Designing a minibinder against a bacterial DUF1508 protein

The target is a bacterial DUF1508 domain-containing protein, or possibly one domain of it.

Target sequence: MGKFTLFTGRNGQFYWNLKAANGETLCHSEGYTTKQNAKNGIEACKIYSQGANFTFLIGKDSQHYWNLKASNGQIVCQSEGYVSKQGAENGARSCRENAPNAPIVDLS

Starting minibinder, 71 residues: MKLLEKFDGKKVIFILDFEKKIYTFNGKEISFETLEKYADSIFSPKYDDDVDPIREGSKTTLTVKREKKKQ

Co-folded model of the target and the binder:
Amino acid sequence: MGKFTLFTGRNGQFYWNLKAANGETLCHSEGYTTKQNAKNGIEACKIYSQGANFTFLIGKDSQHYWNLKASNGQIVCQSEGYVSKQGAENGARSCRENAPNAPIVDLS
Amino acid sequence: MKLLEKFDGKKVIFILDFEKKIYTFNGKEISFETLEKYADSIFSPKYDDDVDPIREGSKTTLTVKREKKKQ
């Protein structure tokens, strides 16, 4: 079973990521000024991952990424870089499969 | 009228079952598309919503309380 981890960065902001059962990080959030807003972001991820809300792109490093976006275009989370488009597609599918039932591990 | 403004100062309850694809808002079944519209409102930076999830098996009870002041 995958998990969300919620943690504090060096800048004092709150972050979360979603990890697959094997410990691989599937995606990570931007920083939030409050812990409650980070928790809200996790719940948004669970909802939006169940719809058609993944956008695929190629970064400057030539790696493949996906973003999970809200309906209004805001980025909920971003994937790691993948060497292939198929890898990014598999990662997005894993996010969809893991997010809705993943428990939150609060490390903040 | 915005989707959640009539609930200012009140709590609303979603029950979300992503495995069965059944979603309710205050006990009434809604579509996933309607759930997405509520999510756009709840997770907007315009409001300070207090969101409290409780998970039991495949179901999540999501309690949302909005603190927005009327203009």

The site spans the target's helical residues from Gln36 to Gln50, with nearby loops carrying Asn53, Ser71 and Pro100. All structures and binding effects here are computed estimates that only experiments could confirm.

Each round mutates the reference, the best design so far, which changes only where stated. Three-letter names denote target residues unless marked as the binder's.

1. Phenylalanine 43, in the binder's second helix, contacts Asn40, Glu43, Ala44 and Ile47. Gain, loss or no change from mutating it to tryptophan? Result: No predicted change. The larger ring hydrogen-bonds to Tyr32 and reaches Gln74, Ile75 and Val76, but keeps only Ala44 of its former partners, so the exchanges may cancel.

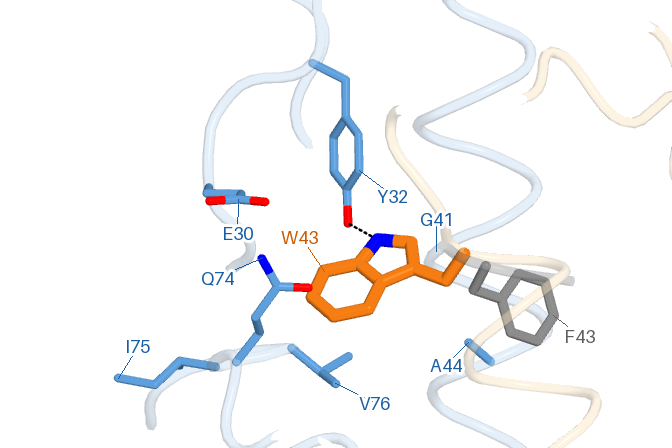
Phenylalanine 43 (gray) to tryptophan (orange), with target residues in blue, including Tyr32, Ala44 and Val76. In every panel, a dashed line is a polar contact in that particular model; only those that persist from model to model count as bonds in the text.

2. Phenylalanine 32, in the same helix, rests against Ile47, Gln50 and Gly51. If we mutate it to methionine, do we lose affinity? Result: No, predicted affinity is kept. Methionine touches only Gln50, suggesting that the ring is dispensable.

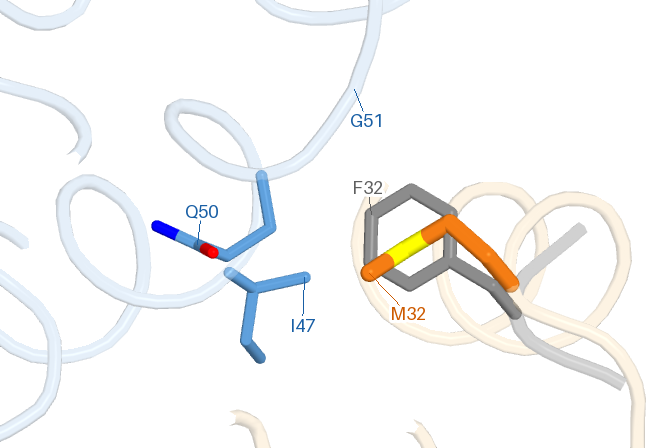
Phenylalanine 32 to methionine, beside Ile47, Gln50 and Gly51.

3. Glutamate 36, also in that helix, hydrogen-bonds to Asn53. Does a leucine variant gain or lose affinity against the reference? Result: Neither; modelled affinity is conserved. Leucine meets Tyr48, perhaps offsetting the missing bond.

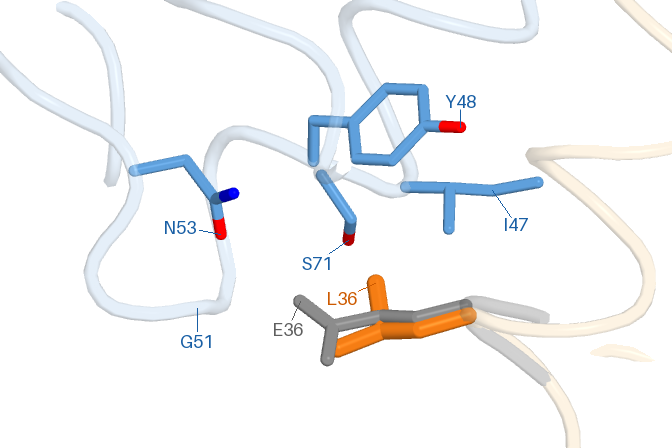
Glutamate 36 to leucine, near Tyr48 and Asn53.

4. Arginine 55, in the third strand, touches and hydrogen-bonds to Asn101. Gain, loss or no change from histidine here? Result: No computed change. Histidine bonds to Lys46 instead, apparently an even trade.

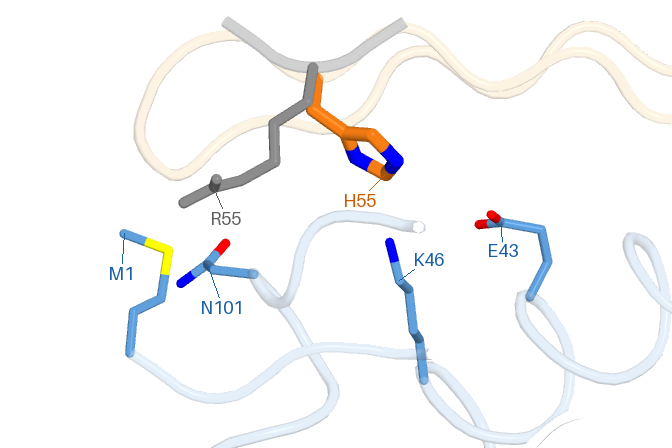
Arginine 55 to histidine, with Glu43, Lys46 and Asn101.

5. Leucine 3, in the first helix, makes no lasting target contact. If we mutate it to glutamate, do we lose affinity? Result: No, we gain predicted affinity, and this becomes the reference. Glutamate also stays clear of the target, so contacts do not explain the gain.

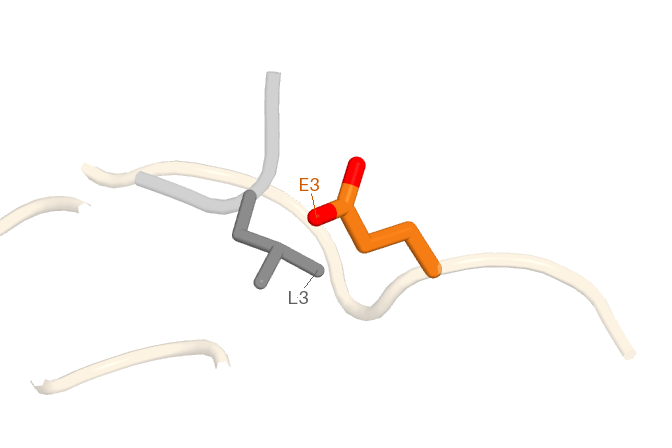
Leucine 3 to glutamate, with the old binder overlaid on the new pose and no target residue nearby.

6. In the third strand, aspartate 50 grazes Gln36, while arginine 55 touches Asn101 and bonds to its backbone. Does mutating aspartate 50 to asparagine and arginine 55 to tyrosine raise or lower affinity? Result: Predicted affinity rises, and both mutations carry forward. Asparagine still grazes Gln36, while tyrosine hydrogen-bonds to Glu43 and lies against Ile104. These new contacts may help, but this round cannot divide the credit.

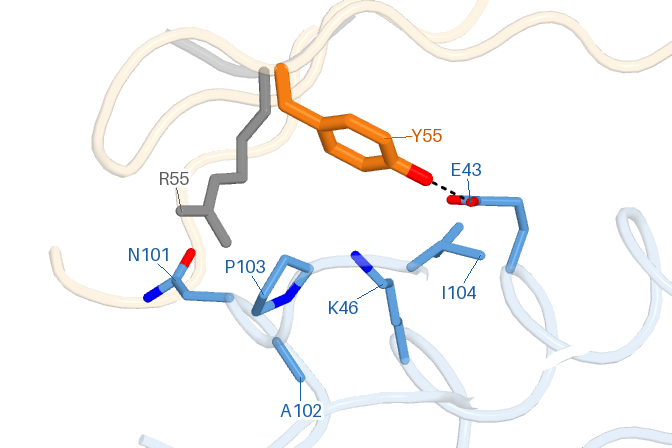
Arginine 55 to tyrosine, among Glu43, Lys46, Asn101 and Ile104.

7. Tyrosine 55 now engages Glu43 and Ile104. Gain, loss or no change from mutating it to asparagine? Result: A predicted loss. Asparagine gives up both partners and merely brushes Lys46. It probably lacks the reach of arginine, histidine or tyrosine.

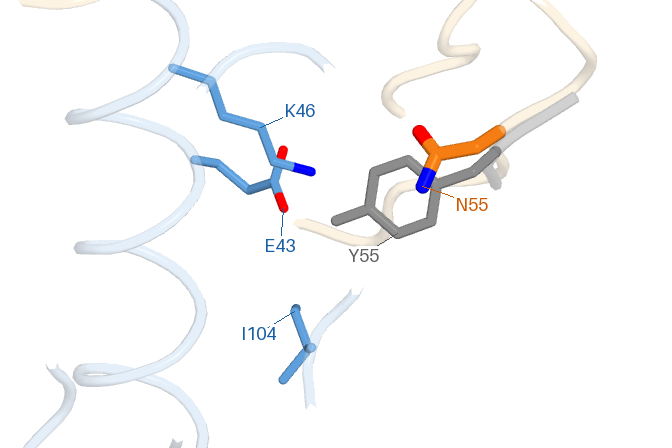
Tyrosine 55 to asparagine, with Glu43, Lys46 and Ile104.

8. Leucine 16, in the first strand, sits against Ile47. If we mutate it to arginine, do we lose affinity? Result: Yes, computed affinity falls sharply. Arginine forms a salt bridge with Glu43 but approaches the positively charged Lys46, and the binder shifts. Repulsion and lost hydrophobic contact likely outweigh the bridge.

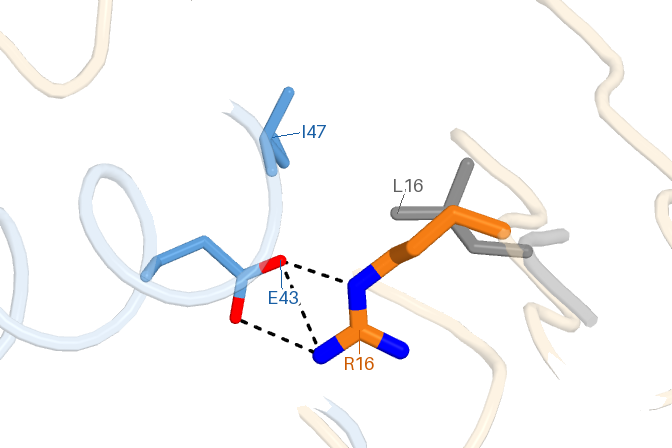
Leucine 16 to arginine, beside Glu43 and Ile47.

9. Leucine 35, in the second helix, also contacts Ile47. Does an isoleucine variant gain or lose affinity? Result: It loses predicted affinity. Isoleucine scarcely reaches Ile47, suggesting that branching nearer the backbone spoils the fit despite similar hydrophobicity.

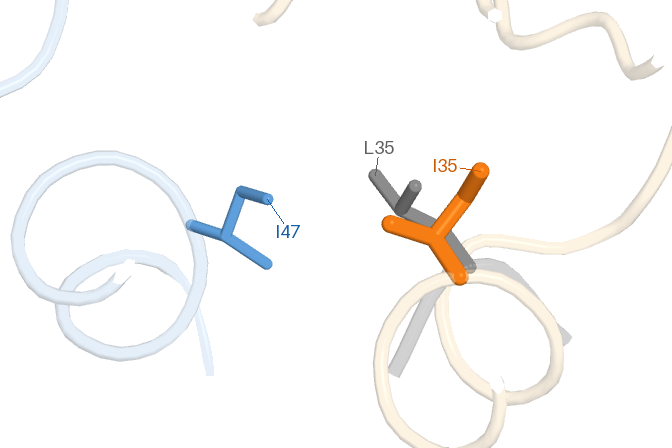
Leucine 35 to isoleucine, beside Ile47.

10. Phenylalanine 43 currently touches Asn40, Glu43 and Ala44. Gain, loss or no change from mutating it to tyrosine? Result: A large predicted loss. Tyrosine leaves Asn40 and Glu43 and hydrogen-bonds to Tyr32 and the Ile75 backbone. Tryptophan moves similarly without penalty in an earlier reference, so the cost may lie in stripping water from the hydroxyl; contacts alone do not settle it.

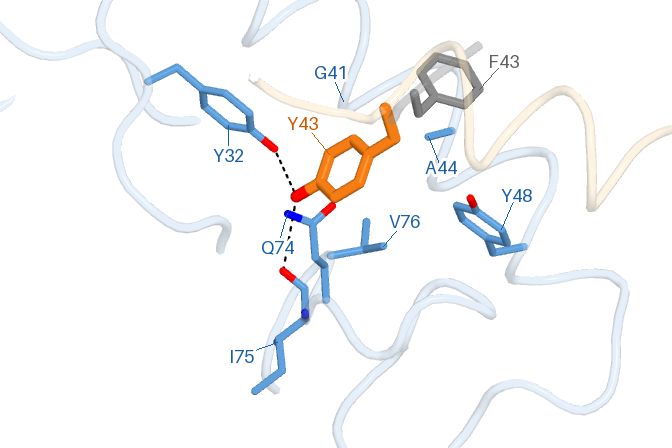
Phenylalanine 43 to tyrosine, among Tyr32, Ala44, Ile75 and Val76.

11. Phenylalanine 18, in a loop, nestles among Lys46, Ile47, Gln50 and Pro100. If we mutate it to glutamine, do we lose affinity? Result: Yes, predicted affinity falls steeply. The variant cannot be reliably placed on the target, leaving its contacts unknown. A flexible amide probably cannot replace the broad nonpolar ring.

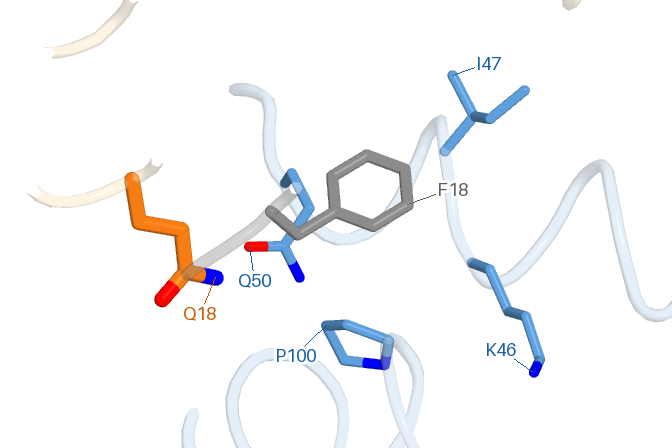
Phenylalanine 18 to glutamine, overlaid on the earlier pose beside Lys46, Ile47, Gln50 and Pro100.

12. Phenylalanine 18 occupies that same patch, while alanine 39, in the second helix, touches Ile47 and Tyr48 and makes a backbone hydrogen bond to Tyr48. Does mutating both to leucine raise or lower affinity? Result: Modelled affinity drops greatly. Binder Leu18 retains only Lys46, and binder Leu39 keeps its packing but loses the bond. Reduced coverage at 18, crowding at 39, or both could be responsible.

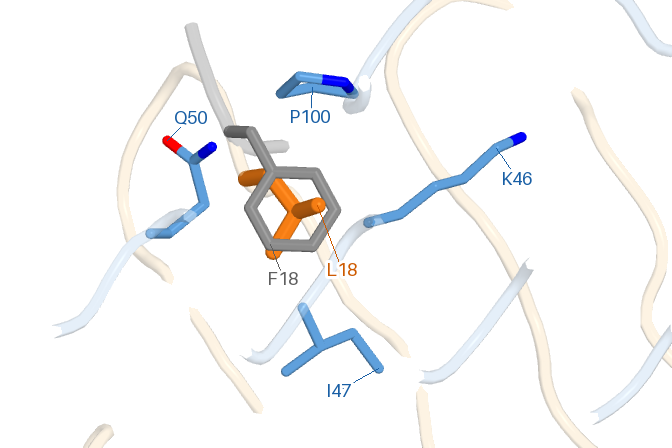
Phenylalanine 18 to leucine, with Lys46, Ile47, Gln50 and Pro100.

13. Lysine 21, in the second strand, lies near the similarly charged Arg96, and asparagine 50 skims Gln36. Gain, loss or no change from lysine 21 to arginine plus asparagine 50 to glutamate? Result: No predicted change. Neither replacement consistently touches the target, suggesting that both positions are peripheral.

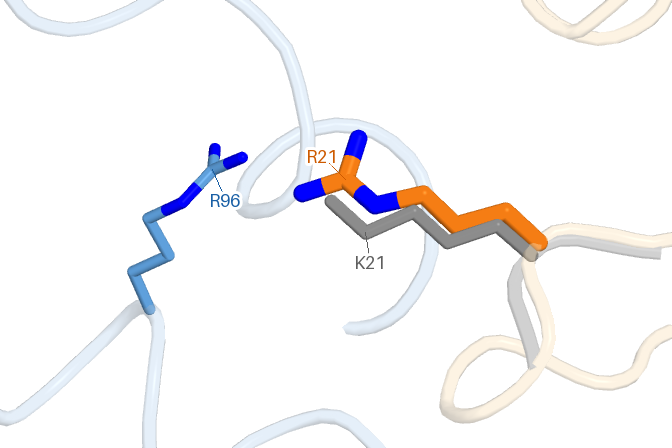
Lysine 21 to arginine, with Arg96.

14. Alanine 39 contacts Ile47 and Tyr48, while neighboring aspartate 40 hydrogen-bonds to Tyr48 and Ser71. If we mutate alanine 39 to asparagine and aspartate 40 to glutamate, do we lose affinity? Result: Yes, computed affinity falls. Asparagine no longer packs against Tyr48, and glutamate loses both side-chain bonds, although its backbone gains one to Asn72. Either longer side chain may fit poorly.

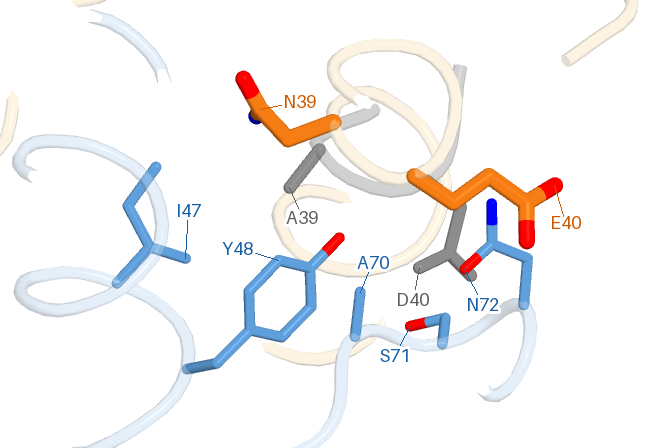
Alanine 39 to asparagine and aspartate 40 to glutamate, near Ile47, Tyr48, Ser71 and Asn72.

15. Aspartate 49, in the third strand, bonds through its backbone to Asn40. Does a glutamate variant gain or lose affinity? Result: Neither; predicted affinity is conserved. Glutamate keeps the charge and backbone bond, adding a side-chain bond to Asn40 that apparently contributes little.

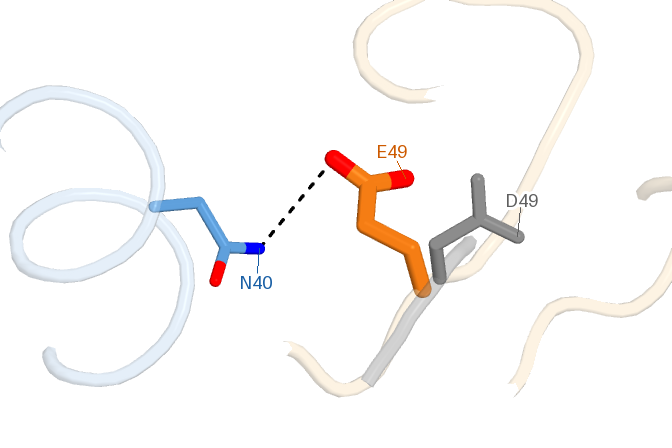
Aspartate 49 to glutamate, beside Asn40.

16. Valine 51, along the same strand, touches Asn40 and Glu43 and makes a backbone bond to Gln36. Gain, loss or no change from mutating it to alanine? Result: A modelled loss. The bond survives but both packing contacts vanish, suggesting that valine's bulk matters.

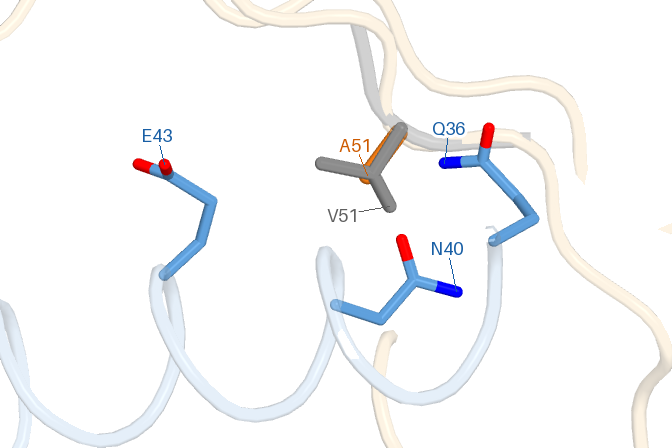
Valine 51 to alanine, with Gln36, Asn40 and Glu43.

17. Aspartate 49 holds Asn40 only through its own backbone. If we mutate it to serine, do we lose affinity? Result: No, we gain predicted affinity, and serine joins the reference. The contact is unchanged and cannot explain this. Removing negative charge may help, which would fit glutamate's lack of effect.

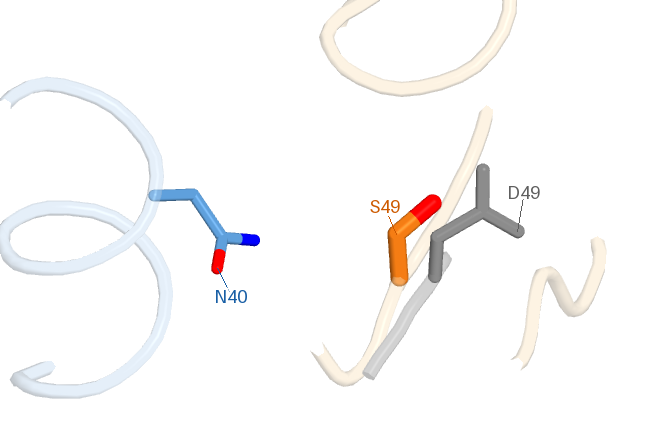
Aspartate 49 to serine, beside Asn40.

18. Alanine 39 lies against Ile47 and Tyr48. Does a valine variant gain or lose affinity? Result: It loses computed affinity. Valine keeps both partners, but binder Phe18, Phe43 and Pro45 lose contact with target Lys46, Glu43 and Gln74, respectively. Extra bulk may wedge the surfaces apart, consistent with both paired mutations involving this position.

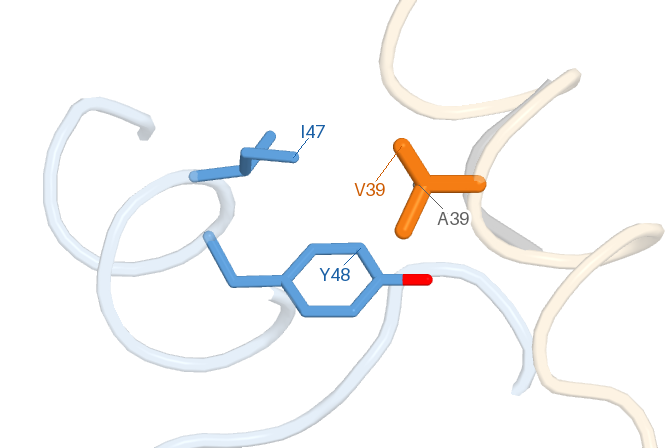
Alanine 39 to valine, beside Ile47 and Tyr48.

The best design comes from round 17 and combines leucine 3 to glutamate, aspartate 49 to serine, aspartate 50 to asparagine and arginine 55 to tyrosine. It is predicted to bind far better than the start, with a confidently modelled interface.

Final sequence: MKELEKFDGKKVIFILDFEKKIYTFNGKEISFETLEKYADSIFSPKYDSNVDPIYEGSKTTLTVKREKKKQ

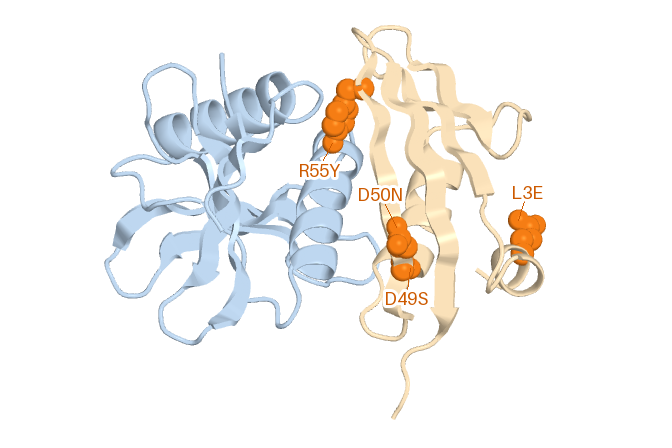
The final complex, with the target pale blue, the binder pale orange and side chains that differ from the start as orange spheres.

The predictions favor a closely fitted hydrophobic cluster around target Ile47: binder Leu16, Phe18, Leu35, a small Ala39 and Phe43. Tryptophan is tolerated at binder position 43, as are methionine at 32 and leucine at 36. Around this cluster, they favor binder Asp40 bonding to target Tyr48 and Ser71, binder Val51 covering target Asn40 and Glu43, and a long hydrogen-bonding side chain at 55, where the final tyrosine reaches target Glu43 and Lys46. They also prefer neutral serine at binder position 49 and, for unclear reasons, glutamate at 3.

On the binder, the predictions argue against arginine at 16, losing the ring at 18, isoleucine at 35, extra bulk at 39, tyrosine at 43, and shortened side chains at 51 or 55.